Client: The target is a DUF6916 family protein from Pseudoalteromonas, with this sequence: MDILKREEIDSLINENLILIDPEGTQVELKVVEVESTILNGDEWDSFHVILEGTEAFHVPQGTYKFAHEKLGEIDMFMSPNSQTEYEIVVSRKRDA
The starting binder is a nanobody: EVQLVESGGGLVQAGGSLRLSCVASGITLDYGLIAWYRQPPGNERDWVATIFIDRTYYADSVKGRFTVSRDNAKNTLYLQMNSLEPEDTATYYCWDQAEQIWGQGTLVTVSS

The two are predicted to dock like this:
Amino acid sequence: MDILKREEIDSLINENLILIDPEGTQVELKVVEVESTILNGDEWDSFHVILEGTEAFHVPQGTYKFAHEKLGEIDMFMSPNSQTEYEIVVSRKRDA
Amino acid sequence: EVQLVESGGGLVQAGGSLRLSCVASGITLDYGLIAWYRQPPGNERDWVATIFIDRTYYADSVKGRFTVSRDNAKNTLYLQMNSLEPEDTATYYCWDQAEQIWGQGTLVTVSS
Repeated sequence: MDILKREEIDSLINENLILIDPEGTQVELKVVEVESTILNGDEWDSFHVILEGTEAFHVPQGTYKFAHEKLGEIDMFMSPNSQTEYEIVVSRKRDA
Repeated sequence: EVQLVESGGGLVQAGGSLRLSCVASGITLDYGLIAWYRQPPGNERDWVATIFIDRTYYADSVKGRFTVSRDNAKNTLYLQMNSLEPEDTATYYCWDQAEQIWGQGTLVTVSS
């Protein structure tokens, strides 16, 4: 399985990803923004994804399984920026 | 081929310190997101610490006692564990997000 690709996540802006915690609890997080990081360039593919939840729940920092019909399932580290906003960072060295 | 190999585990007295290493081959760790996890005997694997570029993140249970770092020249991730408690007993694994791979683990046993 490949890591989350920029093109795939760009196509999901304003769609929900399902976050599944280790106990099987599911919440929806909406993809609201995808931006390149300063690392992005010829050697590195690097971007962050901003996700929005609701005031009904809060997800602590950690690694979770994310699911979407177009992505399948993938494990990603996510950290909260606020009560309802979260960030996933993707960074992978590009093929030579 | 991508591989992560942990080392540095062992038996240590409570209050002691250990430094774990995770050596990567087939990938460059420089700017990627890479993390430490641990699996206590008979329990699930728990997140411990993450490093991305120069940002670090810690589980509440280890904050202030553990320090994650990396040495880009050696392509190695470290976990410095201080003030160890019996509850820190576990097999410790490193995990690379980009490749979605785990190392084989290194056992840490903290005796009282």
Every structure and every binding effect discussed here comes out of a computation; none has been measured at the bench.

Client: Take Tyr31→Gly + Thr50→Phe first, counting residues straight along each chain. Binder Tyr31, in CDR1, lies against target Leu39 and Trp44, and its backbone hydrogen-bonds to Ser91. Binder Thr50, in CDR2, touches target Phe77. What does the double mutant do?

Consultant: It is superior by the score, so both swaps carry forward into the new parent. Gly31 keeps only a faint contact with Leu39, while Phe50 still meets Phe77. Nearby, binder Asp30 now hydrogen-bonds to Trp44 and forms a salt bridge with Lys93, though it also sits near the like-charged Glu43. A plausible reason is that these polar contacts, plus an aromatic ring facing Phe77, outweigh what Tyr31 gave up. The two swaps come together, so neither can claim the gain.

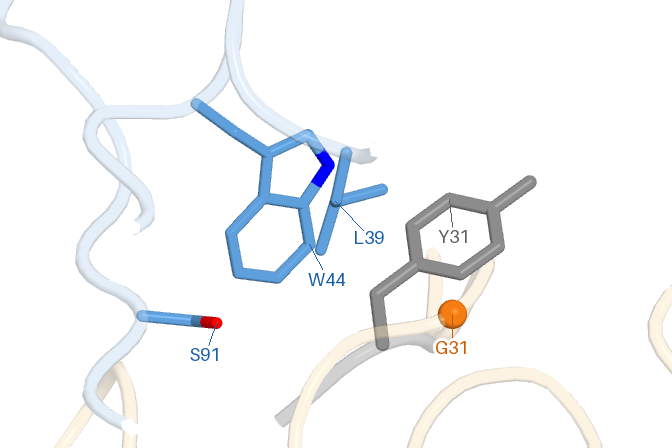
Tyr31→Gly in close-up, with the old side chain gray, the new residue orange and target residues Leu39, Trp44 and Ser91 blue. In every panel, a dashed line is a polar contact in that particular model; a bond that most other predictions lack is treated as absent in the text.

Client: Next is Phe52→Leu + Gln100→Thr. In the parent, CDR2 residue Phe52 rests on target Thr37, Leu39 and Val89. CDR3 residue Gln100 lies along target Asp2 and hydrogen-bonds to its backbone through the side chain. How does this pair fare?

Consultant: Predicted affinity is far lower, and the parent stays. The model finds no placement it trusts, so there are no new contacts to read. Leu is greasy but lacks Phe's flat ring, and Thr is shorter than Gln; either loss could matter, and this mutant cannot separate them.

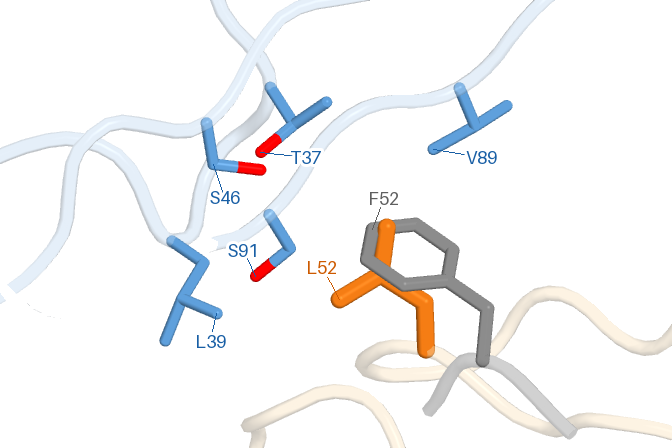
Phe52→Leu beside target residues Thr37, Leu39, Ser46, Val89 and Ser91.

Client: What about Leu33→His? Leu33 is a CDR1 residue that makes only light contact with target Val89 and Ser91.

Consultant: The mutant is inferior by a wide margin, and the parent is kept. No reliable pose comes back, so His33 has no contacts to describe. The likely problem is polarity: His brings a polar ring to a spot where Leu offers a purely hydrophobic side chain next to a valine. The size of the drop is still surprising for so light a contact.

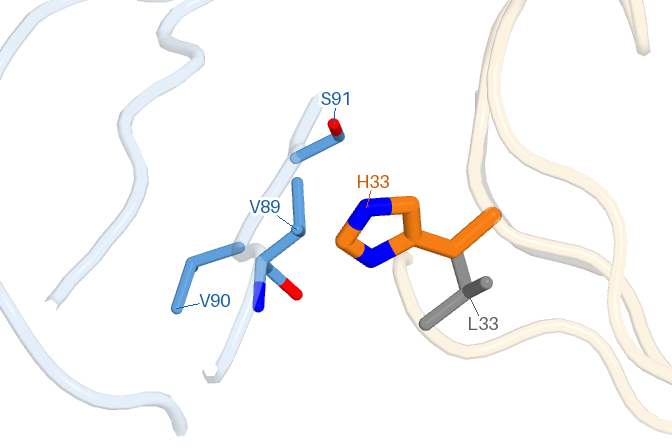
Leu33→His near target residues Val89, Val90 and Ser91.

Client: Then Ile53→Tyr. Ile53 is in CDR2, against target Ile38, one aliphatic side chain on another. Does a larger aromatic work there?

Consultant: By the score it is far inferior, so Ile53 remains in the parent. The complex is no longer placed with any certainty. Tyr is bulkier than Ile and carries a hydroxyl, so a poor fit beside Ile38 is a reasonable inference, though no contact confirms it.

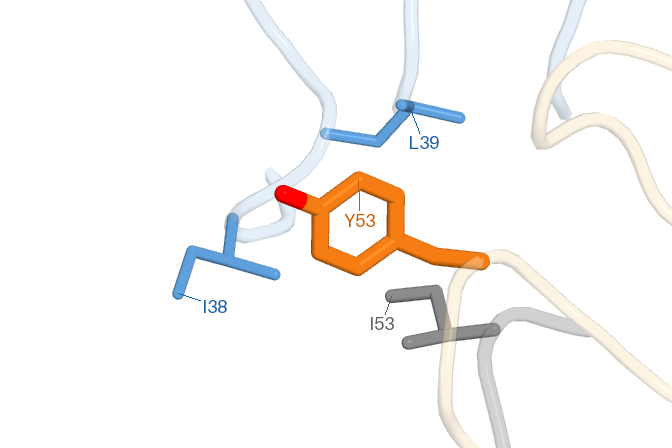
Ile53→Tyr with target residues Ile38 and Leu39.

Client: Phe52 again, this time alone: Phe52→Val. The parent's ring touches Thr37, Leu39 and Val89 of the target.

Consultant: Much lower predicted affinity, and the parent is unchanged. The modelled arrangement falls apart into uncertainty. Since this is a single swap, the loss belongs to position 52. Val is hydrophobic too, so greasiness alone seems not to be enough; it is much smaller than Phe and probably covers less of the target.

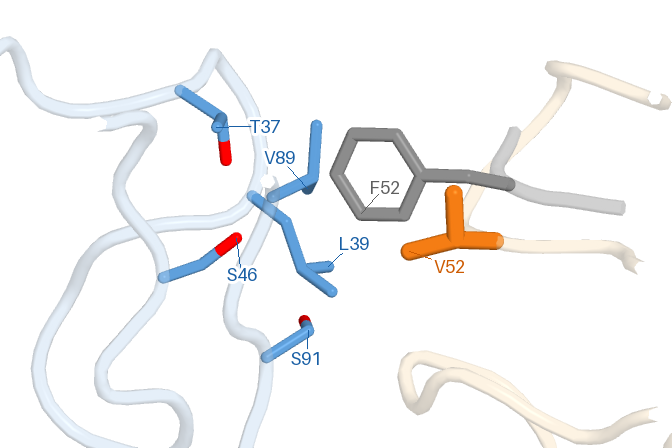
Phe52→Val facing target residues Thr37, Leu39, Ser46, Val89 and Ser91.

Client: Consider Gln97→Asn in CDR3. The Gln97 side chain hydrogen-bonds to the backbone of target Val89 and Ser91. Asn carries the same amide on a shorter side chain. Is that close enough?

Consultant: Apparently not: the mutant is far inferior by the score, and Gln97 stays in the parent. The model cannot settle on how the partners meet. Because the chemical group is the same, length is the natural suspect; Asn may simply not reach the strand backbone that Gln reaches.

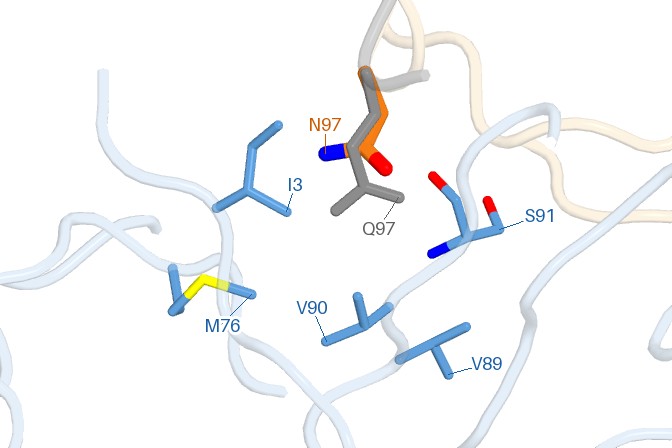
Gln97→Asn alongside target residues Ile3, Met76, Val89, Val90 and Ser91.

Client: Now Phe52→Glu + Glu99→Ala. Phe52 still covers Thr37, Leu39 and Val89, while Glu99, in CDR3, has no lasting contact with the target. What happens when a charge arrives at 52 and another leaves at 99?

Consultant: Predicted affinity falls a long way, and the parent holds. No dependable pose emerges for either new residue. A negative charge in place of an aromatic ring suits Leu39 and Val89 badly, which is a likely cause, but the share due to Glu99→Ala stays open here.

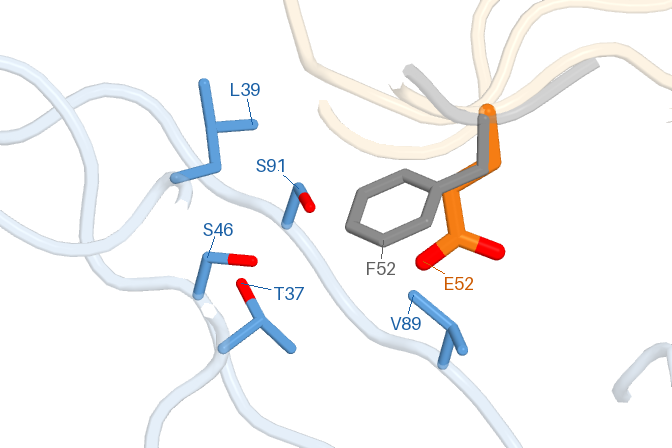
Phe52→Glu, laid onto the earlier design's pose, with target residues Thr37, Leu39, Ser46, Val89 and Ser91.

Client: So test Glu99→Ala by itself. The parent's Glu99 makes no steady contact with the target.

Consultant: The mutant is inferior, plainly but not drastically, so Glu99 is retained. Ala99 touches nothing either, and binder Ile53 loses its contact with target Ile38. The contacts do not really explain the result. One possibility is that Glu's negative charge helps at a distance, since target Arg92 and Lys93 are both basic.

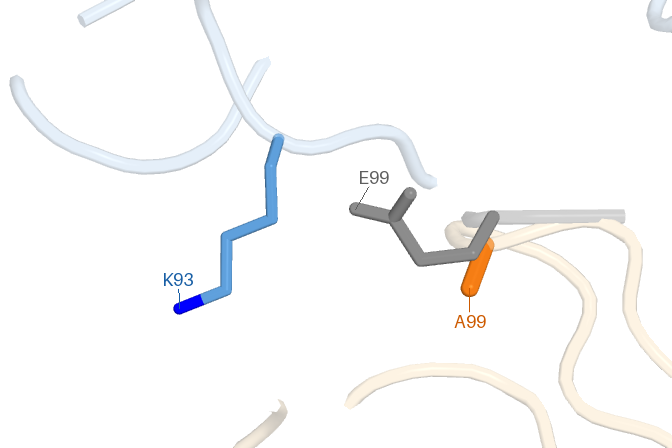
Glu99→Ala, with target residue Lys93 drawn.

Client: Tyr58→His comes next. Tyr58 sits at the end of CDR2, and its contact with the target is a hydrogen bond from its own backbone to Gln61.

Consultant: This one is superior by the score, and His58 joins the parent. The backbone hydrogen bond to Gln61 survives, as it can when only the side chain changes. Ile53 again parts from Ile38, yet here the score improves, so that contact is a poor guide. Nothing in the contacts accounts for the gain; the smaller, more polar His may just be easier to accommodate.

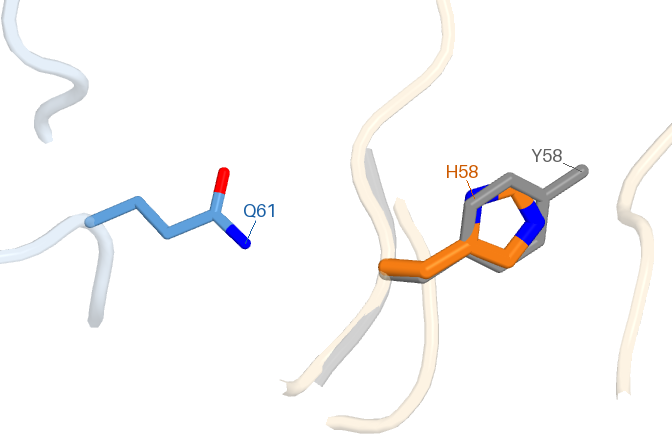
Tyr58→His by target residue Gln61.

Client: Return to position 52 with Phe52→His. Phe52 lies on Thr37, Leu39 and Val89, and His at least keeps a flat aromatic ring.

Consultant: Even so, predicted affinity is far lower, and the parent keeps Phe52. The model offers no believable placement. His is aromatic but smaller and more polar than Phe, so an aromatic ring by itself appears insufficient here; the ring probably also has to be hydrophobic.

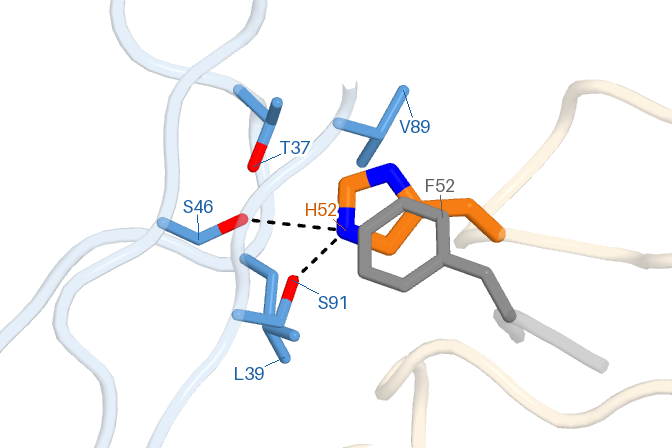
Phe52→His with target residues Thr37, Leu39, Ser46, Val89 and Ser91.

Client: What does Tyr57→Asn do? Tyr57 is a CDR2 residue lying over target Phe77 and Ser79.

Consultant: It leaves the mutant far inferior by the score, with the parent unchanged. The predicted complex loses its definition, so Asn57 has no contacts to report. Asn is small and polar, a weak substitute for an aromatic ring beside Phe77.

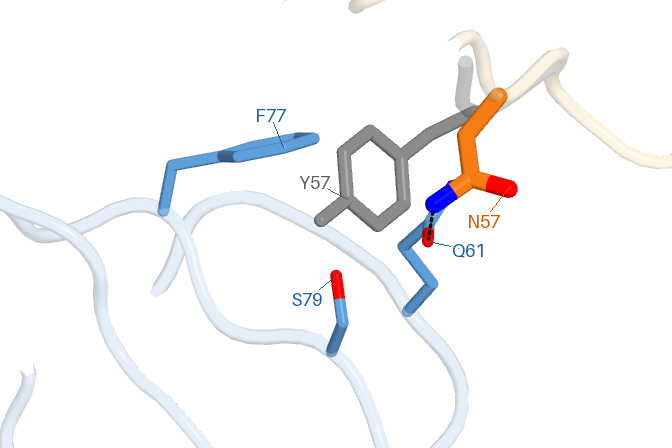
Tyr57→Asn near target residues Gln61, Phe77 and Ser79.

Client: Another pair: Phe52→Ile + Glu99→Gln. Phe52 has its usual partners, Thr37, Leu39 and Val89, and Glu99 still has no steady one. Ile is hydrophobic, and Gln is close to Glu in size but uncharged.

Consultant: The pair is inferior by a large margin, so neither swap is adopted. Once more the pose cannot be trusted. Ile lacks Phe's ring, and Gln lacks Glu's charge; both could contribute, and the mutant does not divide the blame.

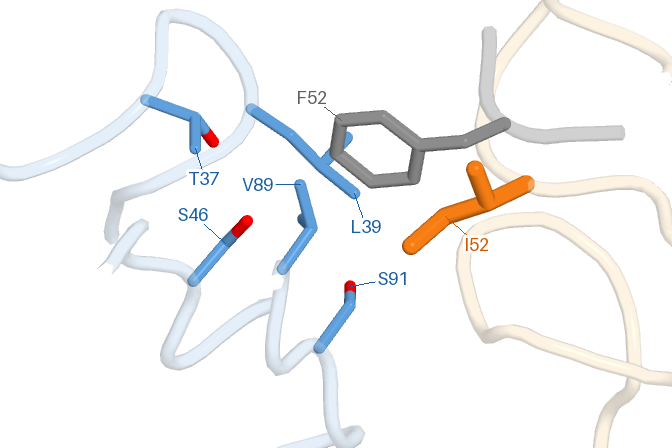
Phe52→Ile against target residues Thr37, Leu39, Ser46, Val89 and Ser91.

Client: Back at 57, Tyr57→Met replaces the ring over Phe77 and Ser79 with a long, flexible, hydrophobic chain.

Consultant: Predicted affinity drops sharply, and the parent keeps Tyr57. No firm interface is modelled. Met is far greasier than Asn but equally lacks a ring, which points to aromaticity as the feature that matters next to Phe77.

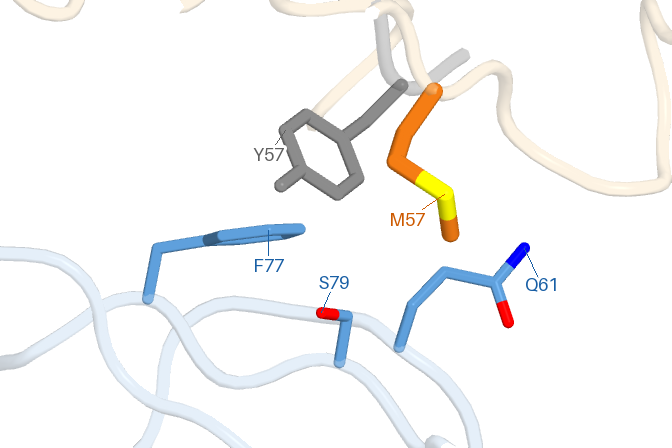
Tyr57→Met beside target residues Gln61, Phe77 and Ser79.

Client: Ile34→Met is different, because Ile34, in CDR1, has no steady contact with the target. Can a residue like that change anything?

Consultant: It can: the mutant is superior by the score and becomes the parent. Met34 makes no steady target contact either, and the Gln97 side chain loses its hydrogen bond to the backbone of Val89. The contacts therefore do not explain the improvement. An indirect effect, through packing inside the nanobody, is possible but unproven.

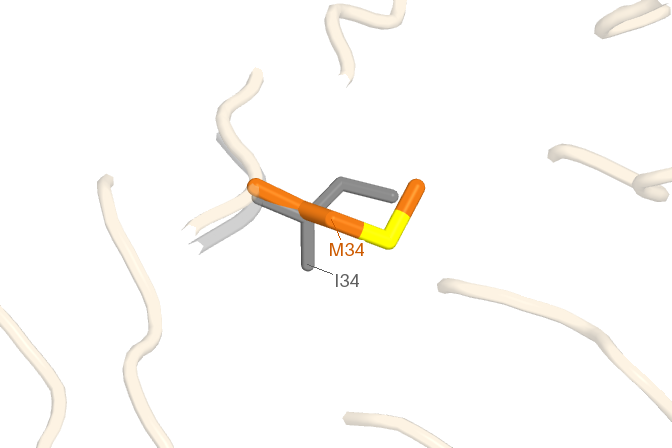
Ile34→Met, where no target residue is close enough to be drawn.

Client: Now Gly31→Thr, which puts a side chain back where the first mutant removed one. Gly31 just grazes target Leu39.

Consultant: The score is far inferior, so Gly31 stays. This time a pose does survive: Thr31 makes the same faint contact with Leu39, but Phe52 loses its own contact with that residue. Thr's extra bulk may be crowding the spot, although so small a change in contacts hardly accounts for so large a drop.

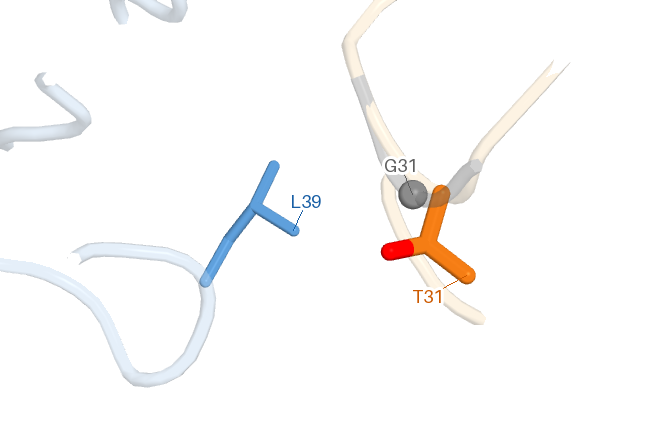
Gly31→Thr next to target residue Leu39.

Client: One more at 57: Tyr57→Phe. The ring over Phe77 and Ser79 remains, and only the hydroxyl goes.

Consultant: The two are level: predicted affinity is about the same, and the parent keeps Tyr57. Phe57 lies over the same pair, Phe77 and Ser79. The hydroxyl seems to add little, which fits with the ring doing the work.

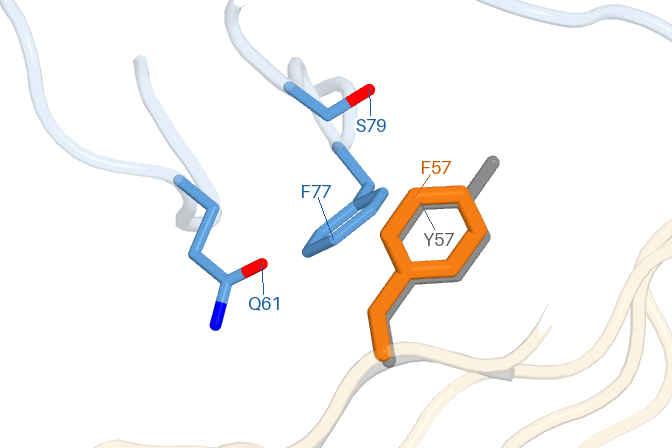
Tyr57→Phe with target residues Gln61, Phe77 and Ser79.

Client: Then Gly32→Glu + Leu33→Met, neighbours in CDR1. Gly32 lightly meets target Leu39, Trp44 and Ser91; Leu33 lightly meets Val89 and Ser91.

Consultant: Together they are far inferior by the score, and the parent remains. Met33 actually gains contact, reaching Val89, Val90 and Ser91, while Glu32 keeps only a slight touch on Trp44. The whole pose shifts, and Asp30 loses its hydrogen bond to Trp44. A bulky second negative charge beside Asp30 is a plausible culprit, but the pair does not isolate it.

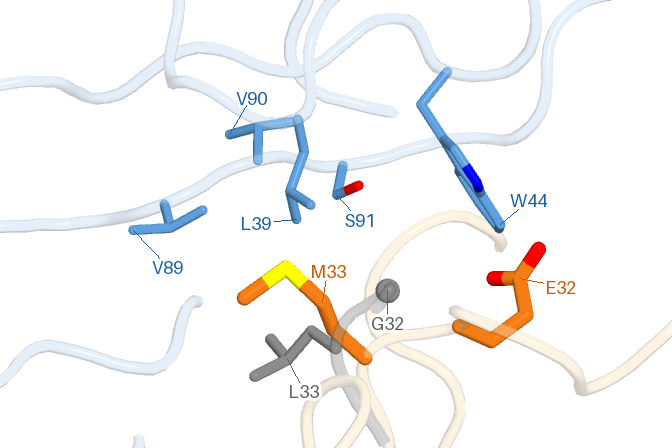
Gly32→Glu + Leu33→Met with target residues Leu39, Trp44, Val89, Val90 and Ser91.

Client: What of Gly32→Asp + Arg55→Lys? Gly32 has the same light contacts, and Arg55, in CDR2, forms a salt bridge with target Glu87. Lys would keep the positive charge.

Consultant: Predicted affinity is far lower, and the parent is kept. Asp32 brushes Trp44, Ser91, Arg92 and Lys93, but Lys55 has no steady partner, so the salt bridge is gone. The pose moves again, and Asp30 loses Trp44 as before. Losing the Glu87 pairing probably hurts, as may the added charge at 32; their shares are unknown.

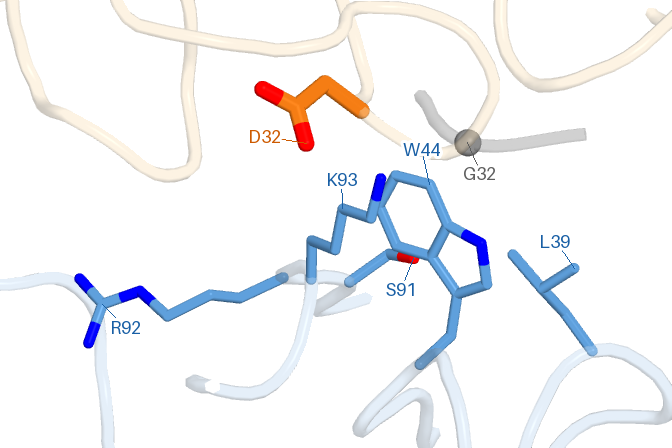
Gly32→Asp near target residues Leu39, Trp44, Ser91, Arg92 and Lys93.

Client: Finally Phe52→Leu, now without any partner swap. Phe52 is still on Thr37, Leu39 and Val89.

Consultant: Alone, it is also far inferior by the score, and the parent stands. The model gives no secure pose. So Leu at 52 is enough to cause a large predicted loss without any change at Gln100, consistent with a need for Phe's larger aromatic surface.

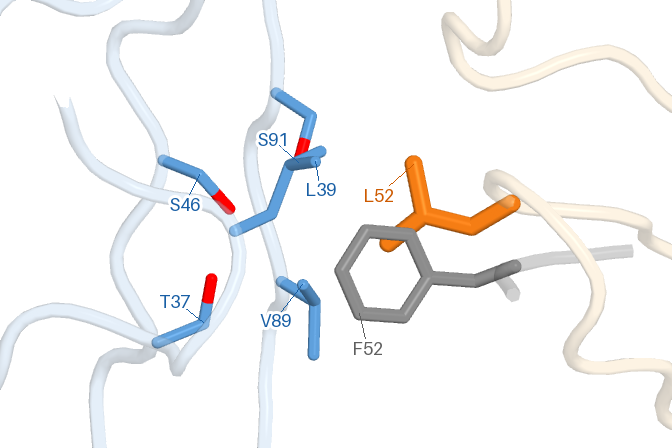
Phe52→Leu, as a single swap, with target residues Thr37, Leu39, Ser46, Val89 and Ser91.

Client: Which design is best overall, then?

Consultant: The parent that includes Ile34→Met. It carries Tyr31→Gly, Ile34→Met, Thr50→Phe and Tyr58→His, and is far superior to the starting nanobody by the score, with a confidently predicted interface. Its sequence: EVQLVESGGGLVQAGGSLRLSCVASGITLDGGLMAWYRQPPGNERDWVAFIFIDRTYHADSVKGRFTVSRDNAKNTLYLQMNSLEPEDTATYYCWDQAEQIWGQGTLVTVSS

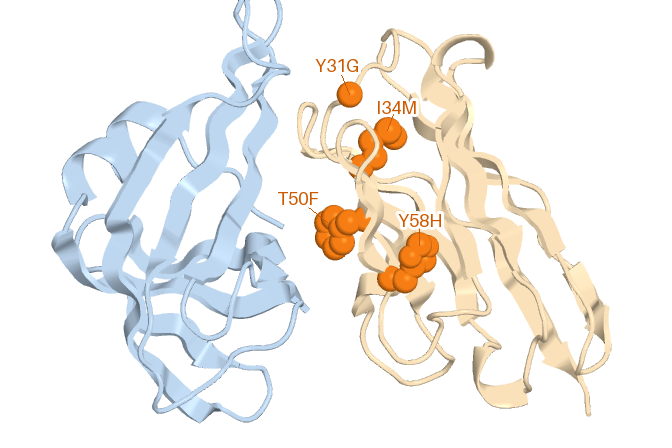
The whole final complex, target pale blue and binder pale orange, with the side chains that differ from the start shown as orange spheres.

Client: What does this target want from a binder?

Consultant: The predictions favor an aromatic, hydrophobic core in CDR2. Phe52, over Thr37, Leu39 and Val89, is the least replaceable: Leu, Val and His each fail alone, and Ile and Glu fail in pairs. Position 57 needs a ring over Phe77 and Ser79; Tyr and Phe serve equally, Asn and Met do not. Phe50 adds a ring against Thr63 and Phe77, though its benefit was only seen together with Gly31.

Around that core, polar groups need the right length and charge. Gln97 reaches the strand backbone at Ser91, and Asn does not replace it. Arg55 pairs with Glu87, and Lys looks like a poor stand-in, though it was tried only alongside Gly32→Asp. Asp30 hydrogen-bonds to Trp44, a contact lost in both mutants altered at Gly32. Glu99 is worth keeping even without a visible contact.

In CDR1, small is favored: Gly31 over Thr, and probably Gly32 over acidic residues. Leu33 should not become His, and Ile53 should not become Tyr. His58 and Met34 are favored for reasons the contacts do not show. What to avoid, then, is polar or merely aliphatic replacements at 52 and 57, a shortened Gln97, and added bulk at Gly31.